Antibody variants against a CopY family transcriptional regulator

The target was a CopY family transcriptional regulator from unclassified Candidatus Hadarchaeia, possibly a single domain of it: MFSWAGYKPHKQGLQTVFSPFESEVMEIMWIKKSATARTVYTLLKAKHSINRPTVTAVMSSLCKRGLLKKTISKGRGGLRYVFKVQISRRRFEREVVGKVVDSLLESFKKTAKKQMEEKLKQV

The starting antibody Fv, numbered sequentially along each chain: VH: QVQLQESGPGLVKPSQTLSLTCSFSGFSLSSSDVGVGWIRQPSGKGLEWLAHIRSSISKYYNPSLKSRLTISKDTSKNQVSLKITSVTAADTAVYFCAHLPDFHLRFDYWGQGTLVTVSS VL: DIQMTQSTSSLSASVGDRVTITCRASQSIEGYLNWYQQKPGKAVKLLIYYADSLQSGVPSRFSGSGSGTDYTLTISSLQQEDFATYFCQQDHSASLTFGQGTKLEIK

Predicted structure:
């Protein structure tokens, strides 16, 4: 389950909200838009000591979180799952930033507002 | 299975505050960042989104109505409430509440709606 | 705000017909387009989301397509129970807007 409580401010990029492996899966999926677990596995095994069931499990977990959708496709080896993105990278980033900003404003009110105003002057 | 039910006053006088409650079952506003939203439909007209609230503290309002709208939740009661201040005849409509899945701004399950009439 | 236009307010067709309902956005919405069915006395039903994804439990005769500003809902073989009003809705922006609806009447 993805939640604000999992935000890691000392990490960079997608790893602030995903594990390193989840981050790589989502980066591949945002480029491909649609892919089988086999395709994702093939791209990842050059970097990692992983197996295909692990990739399939992570992709299925991302479906439960609403980031991917699993559909059935017929191929030469019978039925297979094709995973499609359900939210663009830009839209995902907007949602994550929105959740974090809302949490800060509600939890710390004036302090959060003042700090954000000061930080925006420095950009 | 997800179910939502609206309740409201039926009749409200102009200039008063309209209060609506959405009671739901089959999900909670506690673990995933799902949401509940409000949509209205004047008689013979289209649908207008009003507001939605998430399991998190996130709230979103239709900009054209924002100054008049307040959305809130009671997580323990599985309820979401909407208030609309300073109502006029233009606020006469059927009011729906609906569920939103995490990360998405589609309304995948709706209540049956409740009619609110603003009349002297 | 992004305006959504359904140019046809009412459409008549016979059972078995292929029906297409259109929806146009005032700016590109990048596929963030949902379709809903409304019948009198019933809860509104989500049919299609993200332009072409079929909601669970919706018959496969319903399909969606489109990109940019132009989107369509297609019913491949119209059934008696498909008499309803159909709305599109964009969720590209946080300011959600609906089309005005297309009433499908069965001859």
């Amino acid at each position: 389950m993805f939640s604000w409580a999992g935000y890691k401010p000392h990490k960079q990029g997608l790893q602030t909200v995903f594990s390193p492996f989840e981050s790589e899966v989502m980066e591949i999926m945002w480029i491909k838009k649609s892919a089988t677990a086999r395709t994702v596995y093939t791209l990842l095994k050059a970097k990692h000591s992983i197996n295909r069931p692990t990739v399939t499990a992570v992709m299925s977990s991302l479906c439960k979180r609403g980031l991917l959708k699993k559909t059935i496709s017929k191929g030469r080896g019978g039925l297979r799952y094709v995973f499609k993105v359900q939210i663009s990278r830009r839209r995902f980033e907007r949602e994550v930033v929105g959740k974090v900003v809302d949490s800060l404003l509600e939890s710390f009110k004036k302090t959060a507002k003042k700090q954000m105003e000061e930080k925006l002057k420095q950009v | 299975q997800v179910q939502l039910q609206e309740s409201g006053p039926g009749l409200v006088k102009p200039s008063q505050t309209l209060s609506l409650t959405c009671s739901f079952s089959g999900f909670s506003l506690s673990s995933s960042d799902v949401g509940v939203g409000w949509i209205r439909q004047p008689s013979g007209k289209g649908l207008e989104w009003l507001a939605h609230i998430r399991s998190s503290i996130s709230k979103y309002y239709n900009p054209s109505l924002k100054s008049r709208l307040t959305i809130s939740k009671d997580t323990s009661k599985n309820q979401v409430s909407l208030k609309i201040t300073s109502v006029t005849a233009a606020d006469t409509a059927v009011y729906f509440c609906a569920h939103l899945p995490d990360f998405h701004l589609r309304f995948d399950y709706w209540g049956q709606g409740t009619l609110v009439t603003v009349s002297s | 705000d992004i305006q959504m236009t359904q140019s046809t307010s009412s459409l008549s067709a016979s059972v078995g017909d292929r029906v297409t309902i259109t929806c146009r956005a005032s700016q590109s919405i990048e596929g963030y387009l949902n379709w809903y069915q409304q019948k009198p006395g019933k809860a509104v039903k989500l049919l299609i989301y993200y332009a072409d994804s079929l909601q669970s439990g919706v018959p496969s005769r319903f399909s969606g397509s489109g990109s940019g500003t132009d989107y369509t809902l297609t019913i491949s073989s119209l059934q008696q129970e498909d008499f309803a009003t159909y709305f599109c809705q964009q969720d590209h922006s946080a300011s959600l807007t609906f089309g005005q609806g297309t009433k499908l009447e069965i001859k």

All structures and outcomes here were predicted by computer, and none was measured in the lab.

1. Heavy F103M, in CDR-H3, was favored by the calculation over the starting design. The phenylalanine had rested against target F2, L67, I87 and F92, whereas methionine lay against target W4, F92 and E95. A slimmer, flexible chain may have suited this largely hydrophobic patch better than a rigid ring. This mutant became the working design.

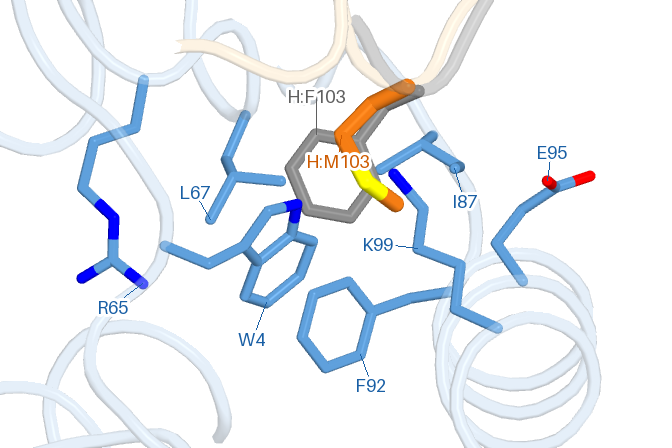
Heavy F103M near target W4, L67, I87, F92 and E95, with the old side chain in gray, the new one in orange and target residues in blue. The close-ups each come from a single predicted structure, whose polar contacts are dashed; some don't hold up in repeat predictions, and the text doesn't count them.

2. Light H92K, in CDR-L3, underperformed badly in silico. The histidine's backbone had hydrogen-bonded to target R94, but with lysine no reliable complex was predicted. A full positive charge was probably unwelcome near target R90, R91 and R94, and histidine stayed.

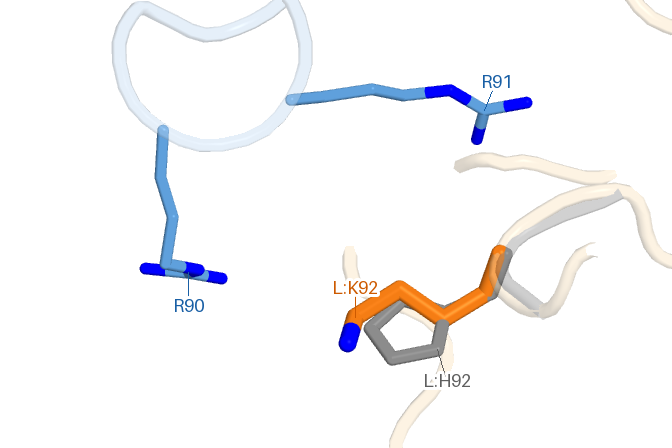
Light H92K beside target R90 and R91.

3. The calculation strongly disfavored light Y49R, a framework change. Tyrosine had formed a hydrogen bond with target K69, while the mutant could not be placed on the target with confidence. Facing that lysine with an arginine plausibly turned an attraction into a repulsion.

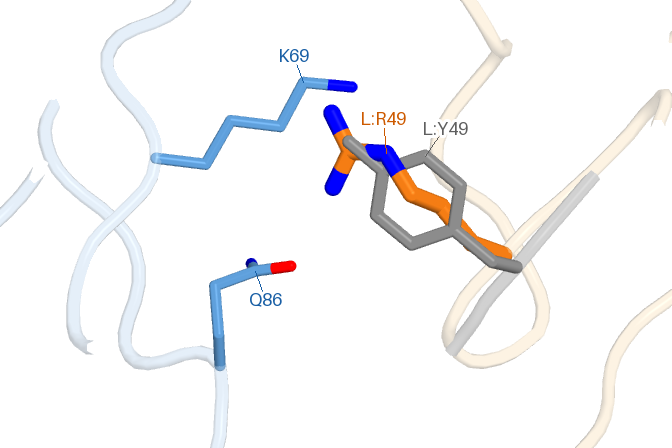
Light Y49R with target K69 and Q86.

4. Heavy I57V, in CDR-H2, outperformed the working design in silico and was carried forward. Isoleucine had touched target D102, S103 and E106; valine, one carbon smaller, touched only the two acidic residues. Less hydrophobic bulk may have suited this polar surface, though the contacts alone did not explain the gain.

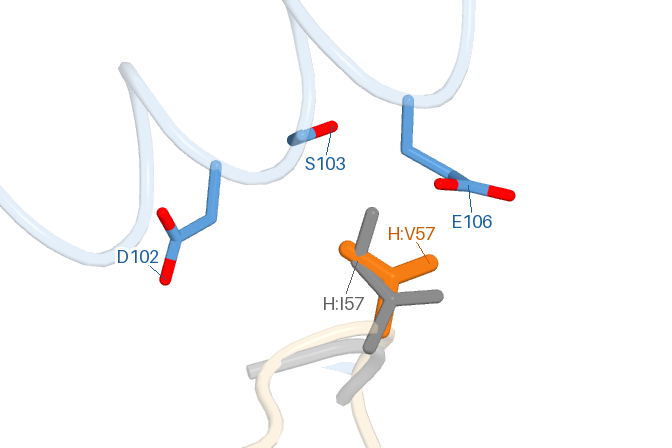
Heavy I57V alongside target D102, S103 and E106.

5. Light Y32R, in CDR-L1, was heavily disfavored by the calculation. Tyrosine had hydrogen-bonded to both the backbone and side chain of target S88 while leaning on target R91. The mutant gave no dependable binding geometry, perhaps because its arginine was repelled by target R90 and R91.

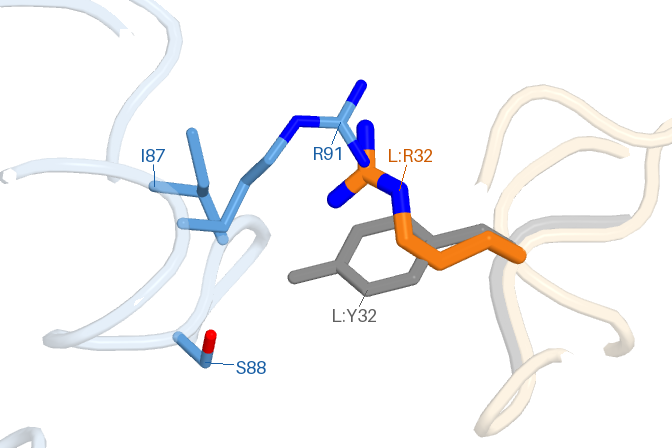
Light Y32R near target I87, S88 and R91.

6. Heavy M103Y underperformed by a wide margin in silico. In the working design, this CDR-H3 methionine nestled against target I87, F92 and E95, but tyrosine left the antibody's placement uncertain. Since phenylalanine had been accommodated, the added hydroxyl may have been too bulky or too costly to bury.

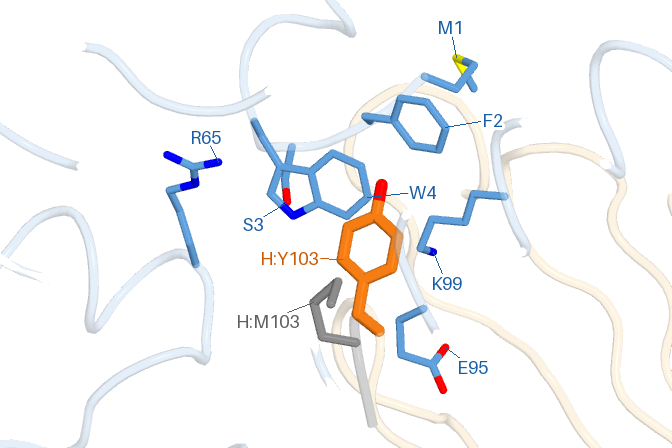
Heavy M103Y with target F2, W4, R65 and E95.

7. Heavy S31I, in CDR-H1, was neither favored nor disfavored by the calculation. Serine had made no lasting contact with the target, and neither did isoleucine, so the extra hydrophobic surface apparently had nothing to cover. The working design kept serine.

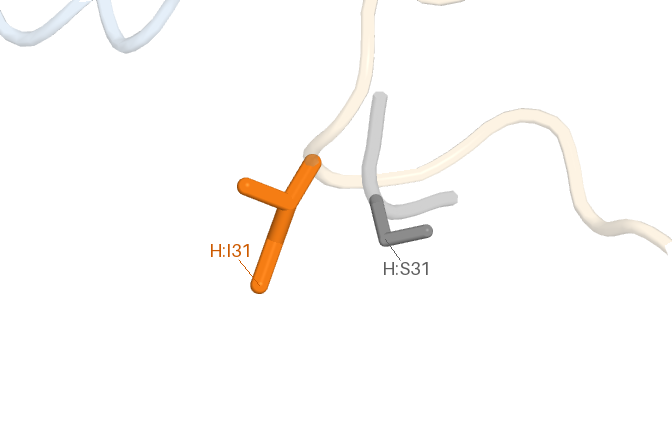
Heavy S31I, with no target residue near enough to be drawn.

8. The calculation disfavored heavy S55V, in CDR-H2, and the change was dropped. Neither residue engaged the target consistently, but nearby heavy V57 lost its contact with target D102. This suggested an indirect effect, with the branched valine shifting a loop that was better served by a small serine.

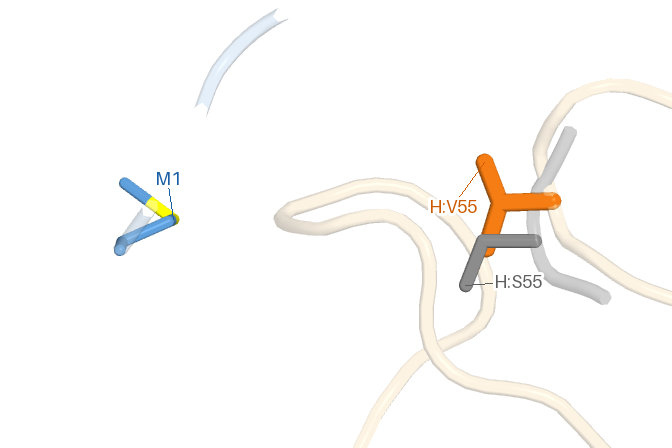
Heavy S55V and target M1.

9. Heavy D102Q, in CDR-H3, performed about level with the working design in silico and was not kept. Aspartate's salt bridge to target K99 gave way to a hydrogen bond with the backbone of target K64 and contact with target R65. Heavy M103 also reached target L67. The new interactions seemed roughly to repay the lost charge pair.

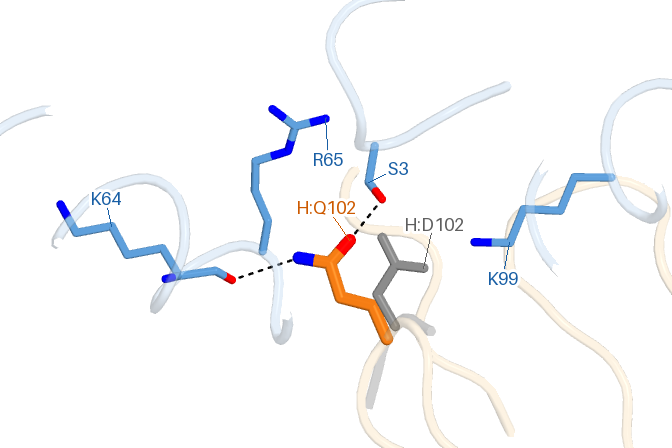
Heavy D102Q among target K64, R65 and K99.

10. With heavy M103W, the antibody greatly underperformed in silico. Methionine had fitted against target I87, F92 and E95, whereas tryptophan yielded no trustworthy complex. Hydrophobicity alone appeared insufficient here, and the double ring was probably too large for the space.

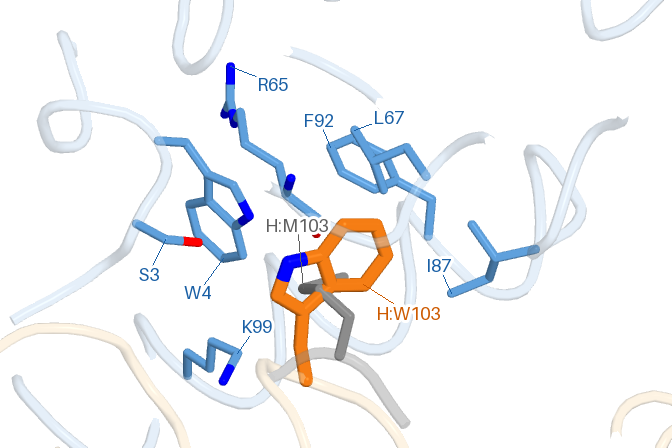
Heavy M103W near target W4, L67, I87 and F92.

11. Heavy M103R was sharply disfavored by the calculation. No convincing arrangement replaced methionine's contacts with target I87, F92 and E95. Although also flexible, arginine would have brought a positive charge into a greasy patch flanked by target R65 and K99, a likely source of the penalty.

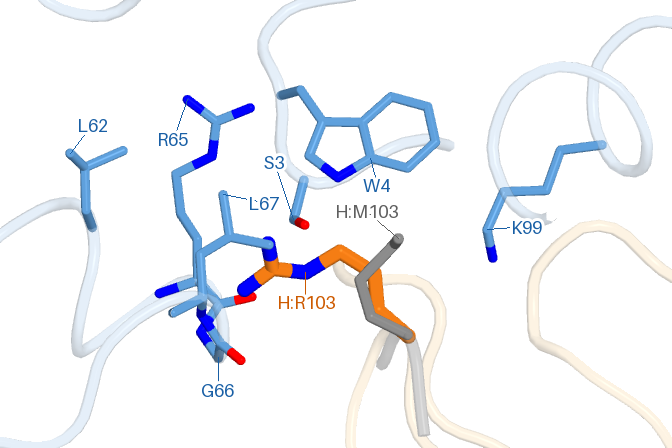
Heavy M103R with target W4, R65, L67 and K99.

12. Light H92Y made little difference to the calculation, so histidine remained. Tyrosine preserved the hydrogen bond from this CDR-L3 position to target R94. Because that bond used the antibody's backbone, the side chain seemed to have some freedom, extending to a neutral ring but not to lysine.

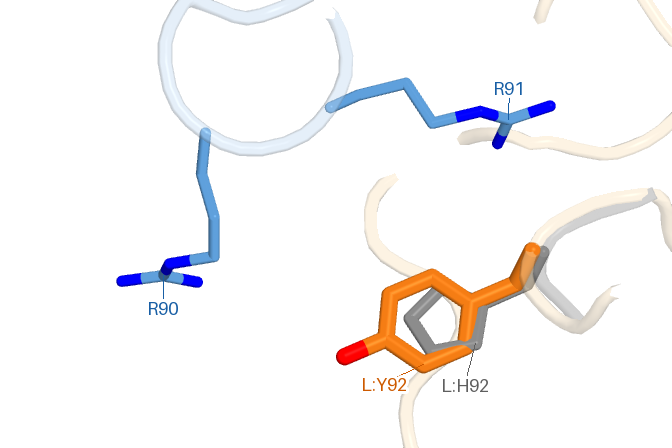
Light H92Y next to target R90 and R91.

13. Light Y32E roughly matched the working design in silico and was not adopted. Glutamate lost the hydrogen bond to the backbone of target S88 but kept the one to its side chain, still touched target R91, and added a salt bridge to target R90. Elsewhere, light Y50 met target V85 and light H92 gained hydrogen bonds to target R90. The acid complemented this basic patch, but losing the ring and stripping water from a charge may have offset the benefit.

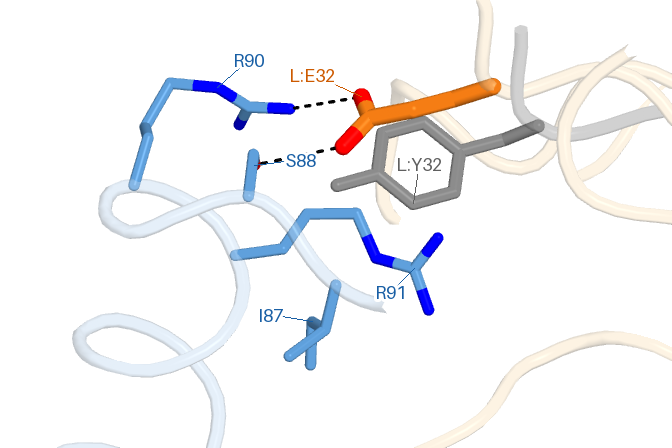
Light Y32E beside target S88, R90 and R91.

14. Heavy S55D underperformed severely in silico. The serine had no stable target contact to lose, yet the mutant could not be positioned reliably, so direct contacts offered no explanation. Aspartate may have disturbed CDR-H2 or added negative charge to a loop facing acidic target residues.

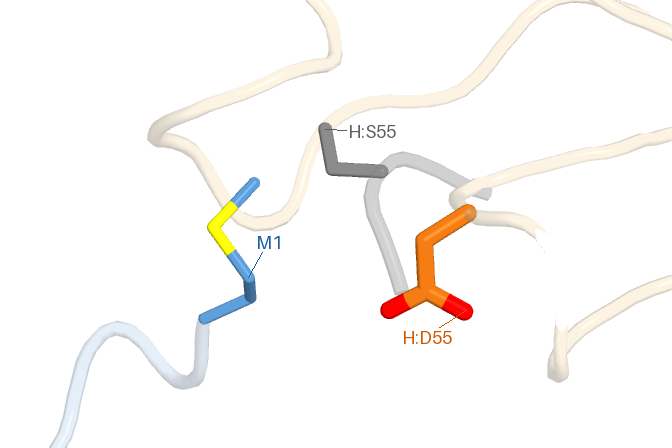
Heavy S55D shown with target M1.

15. The calculation strongly disfavored heavy S58Y, also in CDR-H2. Serine had sat against target D102 and hydrogen-bonded to it, while tyrosine left the modelled complex in doubt. Both carry a hydroxyl, but tyrosine holds it at the end of a large ring that probably could not fit at such close range.

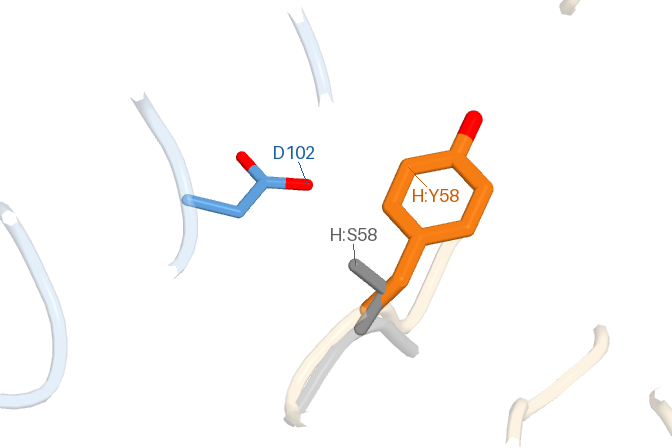
Heavy S58Y near target D102.

16. Heavy Y60K, in CDR-H2, outperformed the working design in silico and was kept. Tyrosine had only grazed target D102, whereas lysine formed a salt bridge with it. Heavy V57 lost its own contact with that aspartate, but the new charge pair apparently outweighed the loss.

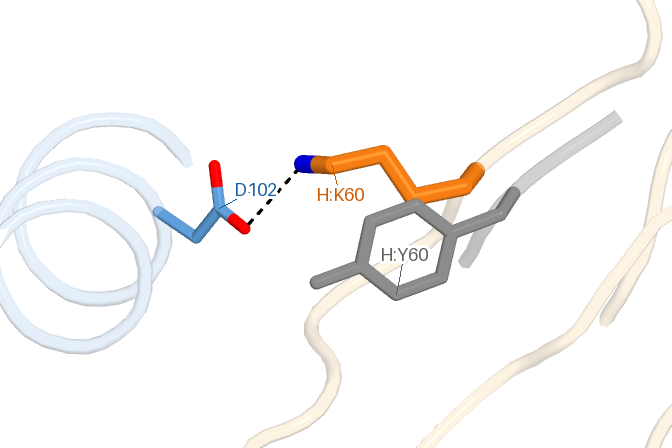
Heavy Y60K beside target D102.

The best design overall combined heavy F103M, I57V and Y60K. The calculation favored it far above the start, although its predicted interface was only moderately certain.

Its sequence was: VH: QVQLQESGPGLVKPSQTLSLTCSFSGFSLSSSDVGVGWIRQPSGKGLEWLAHIRSSVSKKYNPSLKSRLTISKDTSKNQVSLKITSVTAADTAVYFCAHLPDMHLRFDYWGQGTLVTVSS VL: DIQMTQSTSSLSASVGDRVTITCRASQSIEGYLNWYQQKPGKAVKLLIYYADSLQSGVPSRFSGSGSGTDYTLTISSLQQEDFATYFCQQDHSASLTFGQGTKLEIK

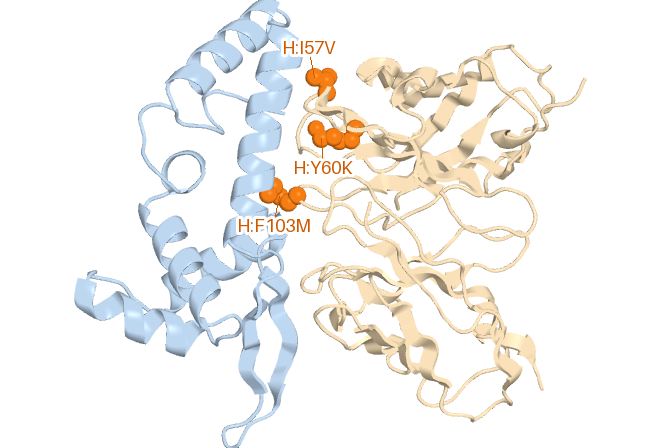
The whole final complex, with the target in pale blue, the antibody in pale orange and side chains that differ from the start as orange spheres.

Against this target, the predictions favored a slim, flexible hydrophobic side chain at heavy 103, next to target F92 and E95. Methionine did better than phenylalanine, and tyrosine, tryptophan and arginine were the ones to avoid. Around it, the preferred model paired opposite charges: heavy D33 and D102 with target K99, heavy K60 with target D102, light E30 with target R90, and light D52 with target K84. Glutamine was an even trade at heavy 102. In CDR-H2, the predictions also preferred compact residues, with valine at heavy 57 and serines at heavy 55 and 58.

Hydrogen bonds carried much of the remaining modelled interface, linking heavy H104 to the backbone of target G66, light Y49 to target K69, light Y32 to target S88, and the backbones of light D91 and H92 to target R91 and R94, respectively. The predictions favored tyrosine at light 49, tyrosine or glutamate at light 32, and histidine or tyrosine at light 92. These three positions faced basic parts of the target, and the positive charge tried at each was strongly disfavored.